Mutating an antibody Fv against a DUF1922 protein

The target is a DUF1922 domain-containing protein from Candidatus Bathyarchaeota archaeon.

Target sequence: MGFLILVCGKCGRPSLAREENRSRRCPYCGSLVKITRLNVVASAEDAETARELLKNIKLRRGRIRETRDPSEYY

Starting Fv, with VH and VL each numbered sequentially: VH: EVQLVESGGGLVKPGGSLRLSCAASGYTSGPYEFHWVRQAPGKGLEWIGYITNNGLLTHYNEKFKTRFTISVDKAKNSAYLQMNSLRAEDTAVYYCTRTEGRRFALPYWGQGTLVTVSS VL: DIQMTQSPSSLSASVGDRVTITCRASEDVEKYLAWYQQKPGKVPKLLIYDASTLQTGVPSRFSGTGSGTDYTLTISSLQPEDVATYFCQQYLSLSDTFGQGTKLEIK

Co-folded model of the target and the binder:
């Protein structure tokens, strides 16, 4: 059981989700996000690693405030 | 032109391990995924899992998650499948496949490498 | 996991026939569906992706349609070189799933 980094399709902001979830609310804009190949950009086995990945993904795009394209994180 | 070449297949006894390699060539910019797919003799295609070329996202068919590990070496443009605790039913041709950018269908396939698990 | 069921499992047809192969998903795959052809002794080849988009280099006699859970591959006029097993694949979920295959022969 692990964690995913999702990019919200409406606001473009990345956040954590648990791997077993099928959907969740975006913590920034409230949109319902289905967990699919389209919006997952990273995975981790534990919460600490997942938080570090999320931090690094945010830093990589730090000058770009919002995007709806998950490829920006690659 | 993207090309994929698998290697590392062979004969191994039950309980053994093998590491398959997939060397990719050809220019590609942007994100893509390496996938592993296997085909037992006379059977259909069975998806094993994938890894993104940046190594940040890996996902497995639950059937294999405890025994198989996928990795990537970004500098060598190569992907790997580590298979442990092999069983007779793992006998198959193992294909390396790849997406085209963020389109998730699989236009690129290697020639496959045969793994035979037999006592 | 999303299960993909193909029909028929096998069929024989004559050169020139219109051939239809179907694929049913256990859940809506939102047109994230591909079709592959595997000729005897060869590796799989992508024919159609996103339900209906023809891959570059694939003959125009191949077409795909469908939405939701039901998808169809059509060969408008069967040729001798189309002898193969055909597979569908969904790629909406985190795990990909292939159908079990449809074996096509010339009678």
């Amino acid at each position: 059981m692990g964690f995913l980094i999702l990019v919200c399709g409406k606001c473009g902001r990345p956040s954590l989700a648990r791997e077993e979830n099928r959907s969740r609310r975006c913590p920034y804009c409230g949109s319902l996000v289905k967990i699919t190949r389209l919006n997952v950009v990273a995975s981790a086995e534990d919460a600490e690693t997942a938080r570090e990945l999320l931090k690094n993904i945010k830093l990589r795009r730090g000058r770009i405030r919002e995007t709806r394209d998950p490829s920006e994180y690659y | 032109e993207v090309q994929l070449v698998e290697s590392g297949g062979g004969l191994v006894k039950p309980g053994g391990s093998l590491r398959l390699s997939c060397a990719a060539s050809g220019y590609t910019s942007g994100p893509y995924e390496f996938h592993w797919v296997r085909q037992a003799p006379g059977k259909g295609l069975e998806w094993i899992g994938y890894i993104t070329n940046n190594g940040l996202l890996t996902h497995y068919n639950e059937k294999f998650k405890t025994r198989f590990t996928i990795s990537v070496d970004k500098a060598k443009n190569s992907a790997y499948l580590q298979m442990n605790s092999l069983r007779a039913e793992d006998t198959a041709v193992y294909y390396c496949t790849r997406t085209e950018g963020r389109r998730f269908a699989l236009p690129y396939w290697g020639q496959g490498t045969l793994v035979t698990v037999s006592s | 996991d999303i299960q993909m069921t193909q029909s028929p499992s096998s069929l024989s047809a004559s050169v020139g026939d219109r051939v239809t192969i179907t694929c049913r998903a256990s859940e809506d795959v939102e047109k994230y569906l591909a079709w592959y052809q595997q000729k005897p002794g060869k590796v799989p080849k992508l024919l159609i992706y996103d339900a209906s988009t023809l891959q570059t280099g694939v003959p125009s006699r191949f077409s795909g349609t469908g939405s939701g859970t039901d998808y169809t591959l059509t060969i408008s006029s069967l040729q001798p070189e189309d002898v193969a097993t055909y597979f569908c694949q969904q790629y909406l979920s985190l795990s990909d799933t292939f159908g079990q295959g449809t074996k096509l022969e010339i009678k």

All structures here are predicted, and every change in binding is computed from them rather than measured.

1. With VH T52->L + VL S93->G, the modelled interface deteriorates relative to the starting design, our first template. VH L52 rests against target Y74 as the threonine does, and VL G93, like the serine, only grazes target R37. Nearby, VL L94 loses its packing on target V40. That loss may matter, but we cannot assign it to either mutation. The template stays.

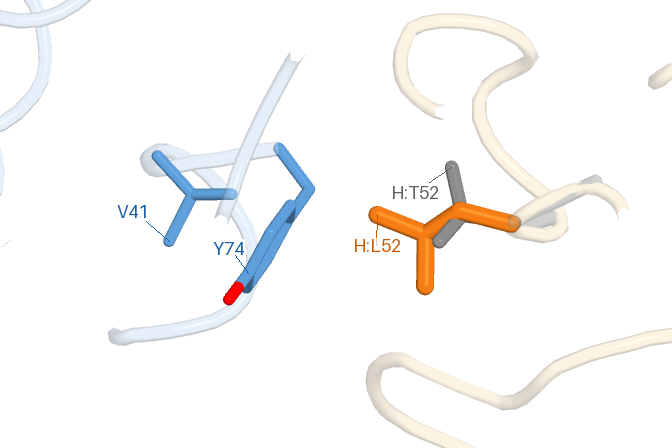
VH T52->L beside target V41 and Y74, with the old side chain gray, the new one orange and target residues blue. These views use one predicted model apiece and draw its polar contacts as dashes; only those that persist from model to model count as bonds in the text.

2. VL L92->G + VL L94->I also makes the modelled interface deteriorate. In the template, these CDR-L3 leucines cover target I35, T36, R37 and V40, and VL L92 forms a backbone-to-backbone hydrogen bond with R37. Glycine gives up that bond and hardly reaches T36, while isoleucine packs on target L4 and V40. The loop seems to loosen its hold around R37, perhaps through glycine's flexibility or isoleucine's different branching.

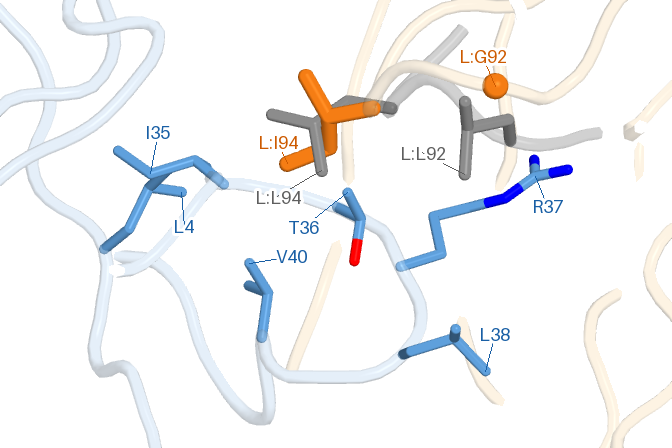
VL L92->G + VL L94->I with target L4, I35, T36, R37, L38 and V40.

3. VL L94->E causes a large deterioration of the modelled interface. The mutant cannot be placed on the target with confidence, so we can reason only from the leucine it replaces. Target R37 might seem to invite an acid, but that leucine also lies against target I35 and V40. Burying a charge in such greasy surroundings probably costs more than a salt bridge could repay.

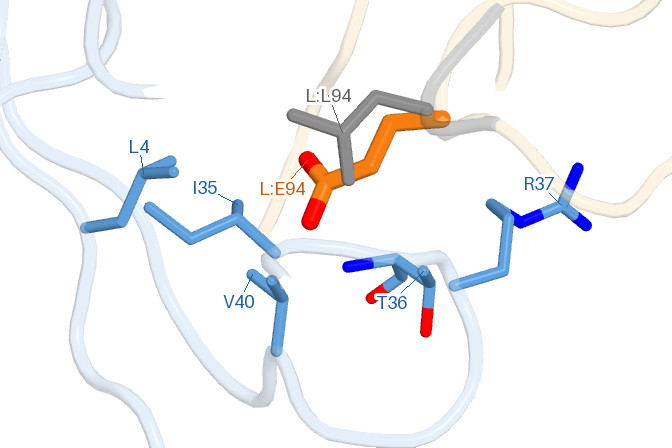
VL L94->E laid onto the template's pose, near target L4, I35, T36, R37 and V40.

4. After VL Y32->L, the modelled interface deteriorates. The CDR-L1 tyrosine packs against target L38, whereas leucine makes no lasting contact with the target. Being hydrophobic is evidently not enough here: the ring probably supplies reach and a flat face that leucine lacks.

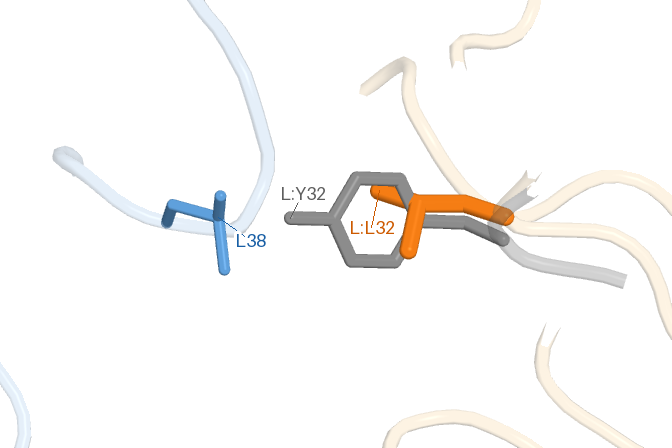
VL Y32->L next to target L38.

5. VH T58->Q leaves the modelled interface essentially unchanged. This CDR-H2 residue hydrogen-bonds to target S43 through its backbone, and glutamine does the same. A main-chain bond can survive a side-chain swap, which likely explains the tolerance. Neighbouring VH L56 slips off target A42 at no clear cost, and the template keeps its threonine.

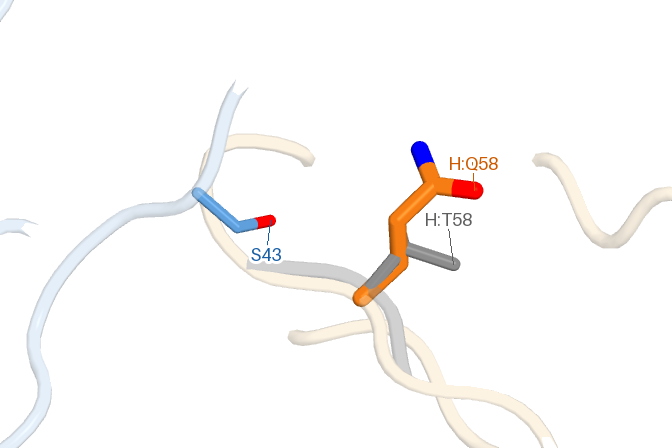
VH T58->Q next to target S43.

6. The modelled interface deteriorates sharply with VH F104->Y + VL L94->N, and no reliable pose emerges. In the template, VH F104 in CDR-H3 packs on target R37 and L38, and VL L94 also leans on R37. Both mutations add polarity to these nonpolar contacts. Asparagine is the more drastic change and echoes mutant 3, but this pair alone cannot separate the two effects.

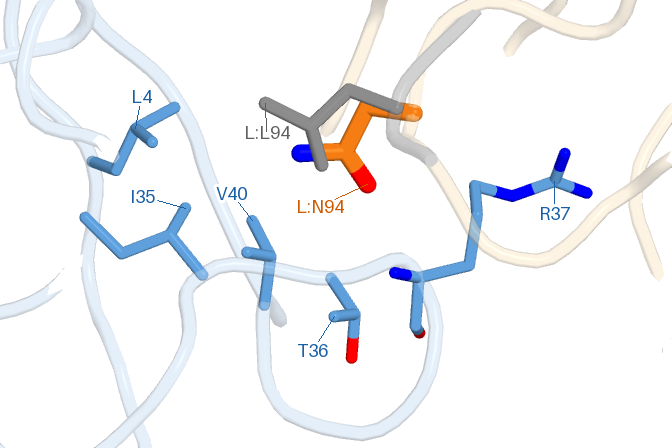
VL L94->N laid onto the template's pose, near target L4, I35, T36, R37 and V40.

7. For VH H35->E + VH R102->F, the modelled interface deteriorates greatly. VH H35 only brushes target R37, and the glutamate gains a salt bridge to it. VH R102 lightly touches target R37, L38, P70, S71 and Y74, while phenylalanine keeps just a faint contact with L38. These contacts do not readily explain so large a drop. R37 already pairs with VH E33 and VL D96, so another acid may crowd the site, or the arginine may help shape CDR-H3.

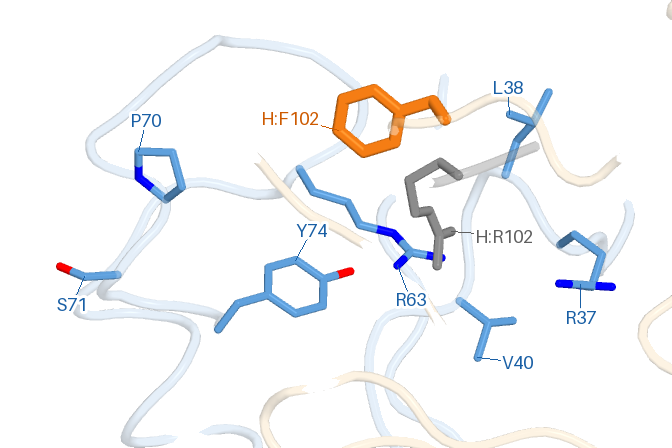
VH R102->F with target R37, L38, V40, R63, P70, S71 and Y74.

8. VH L56->S + VL Y32->W brings a steep deterioration of the modelled interface, with no trustworthy pose. In the template, VH L56 packs on target A42 and shares a backbone hydrogen bond with target S43, while VL Y32 meets target L38. Serine may be too short to contribute, or tryptophan too bulky to fit. We cannot tell which, and the starting design remains the template.

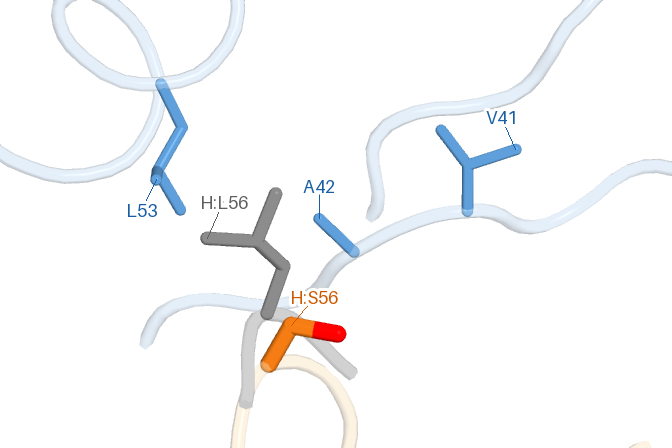
VH L56->S near target V41, A42 and L53.

9. With VH P31->E + VH Y50->L, the modelled interface improves. In CDR-H1, the proline packs on target S71 and Y74, and the glutamate keeps only Y74. VH L50 packs on target R37 as the tyrosine does. Elsewhere, VH L57 leaves target V41, and VL L94 leaves target I35 and T36. The contacts do not account for the gain, though a freer loop or more room around R37 could contribute. Both mutations enter the template.

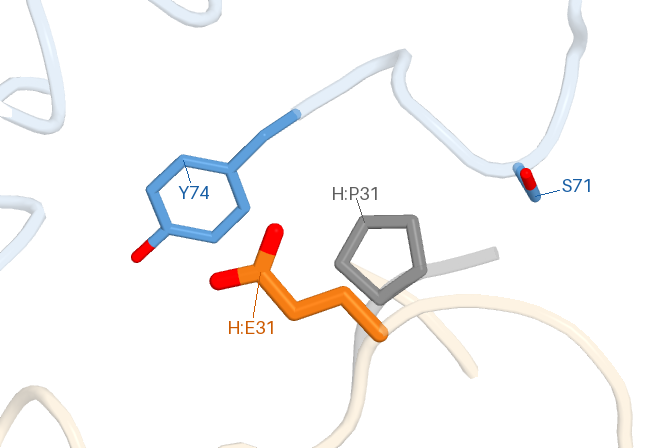
VH P31->E beside target S71 and Y74.

10. Against this new template, VH L57->T + VH T58->L makes the modelled interface deteriorate. VH L57 packs on target V40 and A42, but threonine merely skims that stretch. VH L58 keeps the backbone bond to target S43. VH H59 loses its hold on target E19, although VH R102 gains a hydrogen bond to the backbone of V40 and VL L94 recovers target I35 and T36. Since position 58 tolerates glutamine, the lost leucine at 57 is the likelier cause.

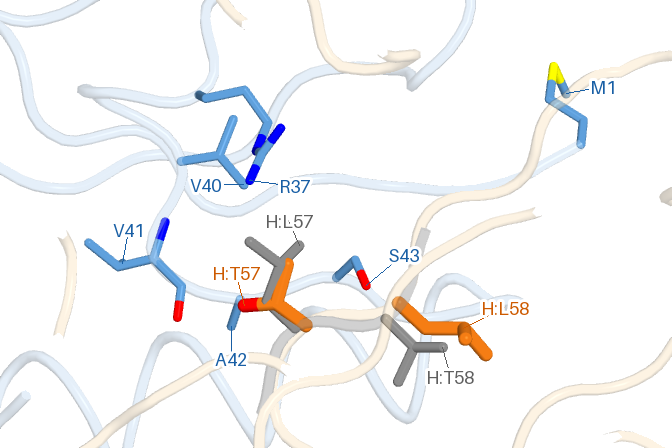
VH L57->T + VH T58->L with target R37, V40, V41, A42 and S43.

11. VH F104->Y on its own makes no appreciable difference to the modelled interface. Tyrosine packs on target R37 and L38 just as phenylalanine does, so the ring appears to do the work. This points to VL L94->N as the main problem in mutant 6, with the caveat that the template has since changed. Phenylalanine is retained.

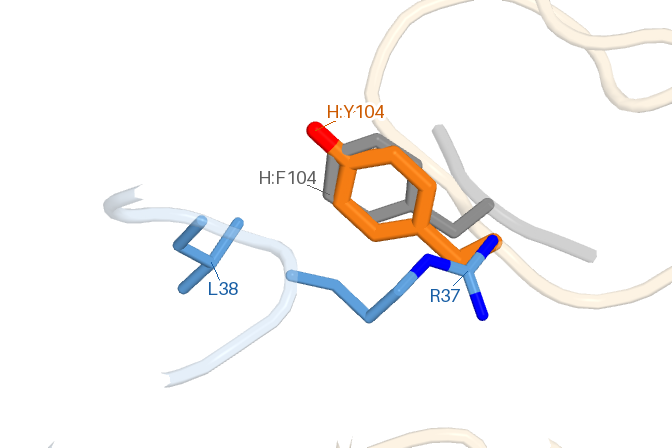
VH F104->Y against target R37 and L38.

12. The modelled interface deteriorates with VH E31->D + VL L92->F. Aspartate, shorter than glutamate by a methylene, no longer holds contact with target Y74. VL F92 still packs on target T36 but lacks the backbone hydrogen bond to target R37, as glycine does in mutant 2. Either loss could be responsible, and neither mutation is kept.

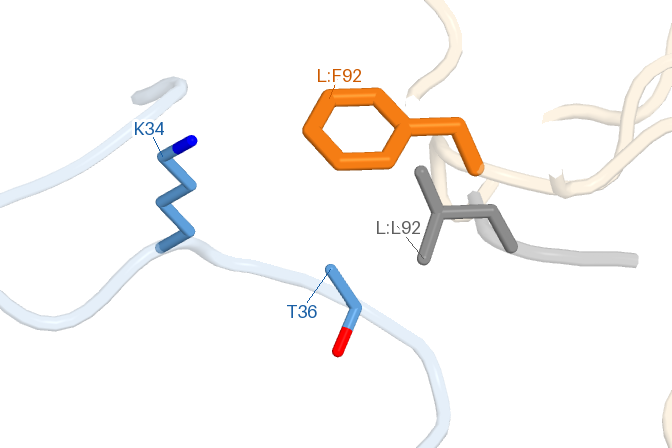
VL L92->F near target K34 and T36.

13. VH L56->D improves the modelled interface. Aspartate preserves the packing on target A42 and the backbone bond with target S43, gives up the leucine's contact with target Y74, and adds a salt bridge to target R60. VH E31 now packs on target Y73 and hydrogen-bonds to the backbone of Y74, and VH E33 also bonds to Y74, while VH H59 lets go of target E19. The new charge pair is the most direct explanation, perhaps helped by these shifts. This mutant becomes the template.

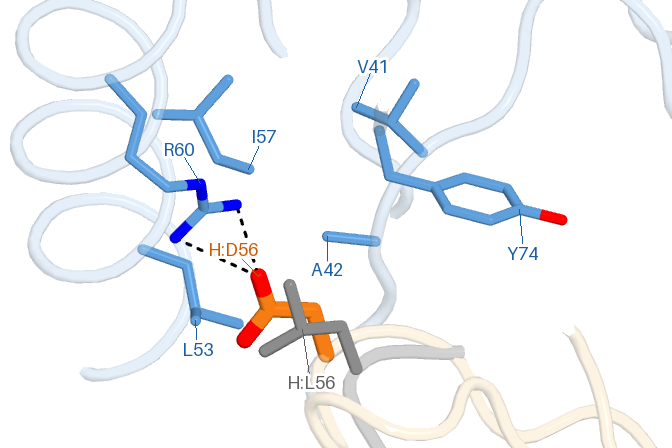
VH L56->D among target V41, A42, L53, I57, R60 and Y74.

14. VH D56->E + VL D96->Q yields a further improvement in the modelled interface. Glutamate keeps the bond to target S43 and the bridge to target R60, and packs on target L53 in place of A42. VL Q96 gives up the salt bridge to target R37, which still has VH E33 as a partner. Packing also lapses between VH E31 and target Y73, VH E33 and target Y74, and VH L50 and R37. The longer acid may fit better, or R37 may need no second acid; the pair does not tell us. Both mutations are carried forward.

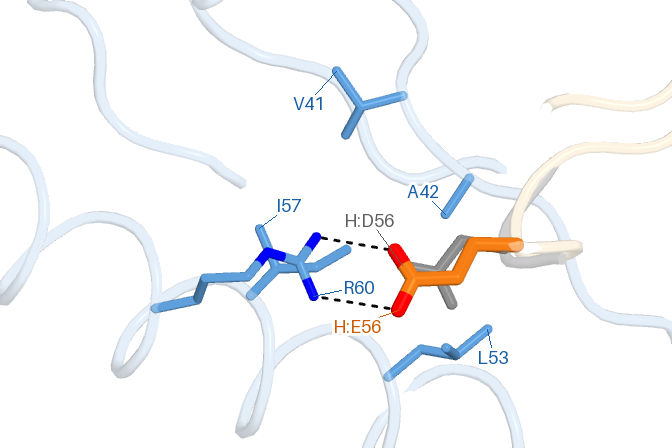
VH D56->E among target V41, A42, L53, I57 and R60.

15. Under VL L94->F, the modelled interface deteriorates severely. Phenylalanine packs on target L4, R37 and V40, the same partners the leucine has in this template, and VL L92 even gains target L38. The contacts alone do not explain the result. A rigid ring may simply be too large for this spot, which suggests that shape matters here as well as hydrophobicity.

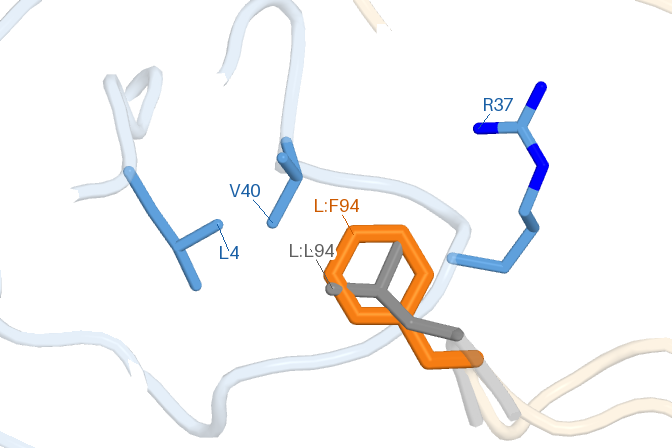
VL L94->F against target L4, R37 and V40.

16. A large deterioration of the modelled interface follows VL E27->D + VL E30->L. In the template, these CDR-L1 glutamates form salt bridges with target R22 and K34, respectively. VL D27 switches to K34, and VL L30 makes no persistent contact. R22 thus loses its partner, and new packing of VL L92 on target L38 does not compensate. The two basic residues seem best served by an acid each.

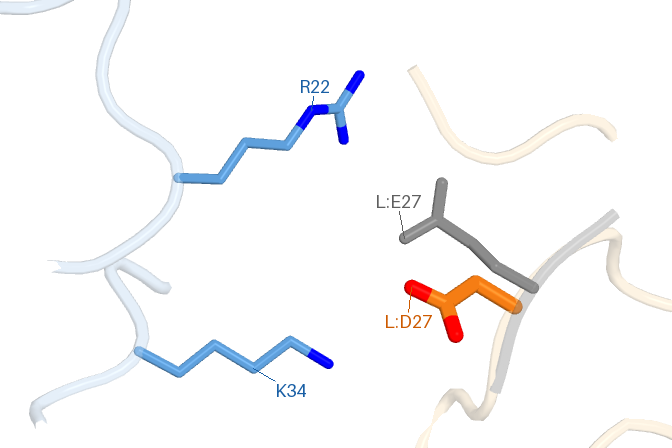
VL E27->D near target R22 and K34.

17. VL L92->E makes the modelled interface deteriorate. Glutamate keeps the packing on target T36 and the backbone bond with target R37, and forms a salt bridge to target K34. However, VL E30 loses its own bridge to that lysine. The mutation thus appears to trade one charge pair for another while giving up a nonpolar side chain, and the template stands.

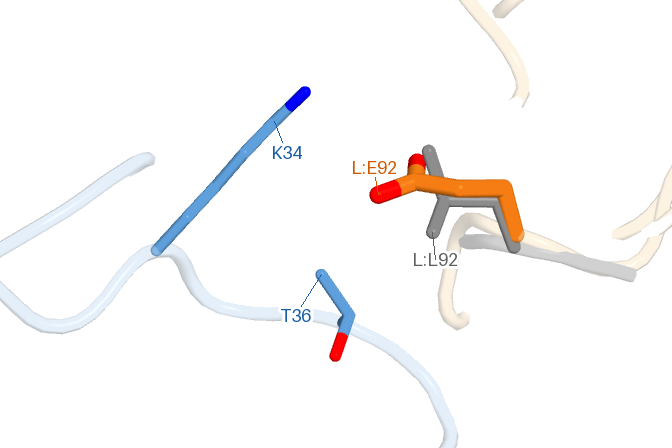
VL L92->E near target K34 and T36.

The best design is mutant 14, which differs from the start by VH P31->E + VH Y50->L + VH L56->E + VL D96->Q. Its modelled interface is confidently predicted and far better than the starting one.

Final sequence: VH: EVQLVESGGGLVKPGGSLRLSCAASGYTSGEYEFHWVRQAPGKGLEWIGLITNNGELTHYNEKFKTRFTISVDKAKNSAYLQMNSLRAEDTAVYYCTRTEGRRFALPYWGQGTLVTVSS VL: DIQMTQSPSSLSASVGDRVTITCRASEDVEKYLAWYQQKPGKVPKLLIYDASTLQTGVPSRFSGTGSGTDYTLTISSLQPEDVATYFCQQYLSLSQTFGQGTKLEIK

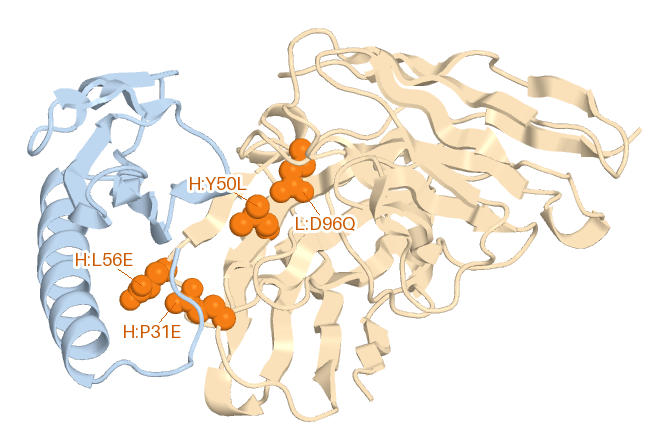
The whole final complex, with the target pale blue, the Fv pale orange and the side chains that differ from the start as orange spheres.

The predictions favor a binder that surrounds target R37 and its hydrophobic neighbours with well-fitted side chains. Leucine at VL 94, against target L4, R37 and V40, fares better than every charged, polar, beta-branched or aromatic replacement tried. Leucine is also preferred at VL 92, which packs on target T36 and bonds to the backbone of R37, and probably at VH 57, over target V40 and A42. Target L38 is best met by tyrosine at VL 32 and a ring at VH 104, either phenylalanine or tyrosine. VH E31, R102 and F104 pack on target Y74.

The predictions also favor an acid for each basic residue at the site: VH E33 for target R37, VL E27 for target R22, VL E30 for target K34, and aspartate or glutamate at VH 56 for target R60. In the other direction, framework residue VH K65 pairs with target E19. The backbone at VH 56 and 58 holds target S43, and position 58 allows some freedom of side chain.

What the predictions discourage is polarity or extra bulk at VL 94, shortening side chains that only just reach the target, and disturbing the bond between VL 92 and the backbone of target R37. Extra acids aimed at target R37 or K34, which already have partners, appear only in mutants that fare worse, so a new salt bridge is most promising where the target's charge is still unpaired.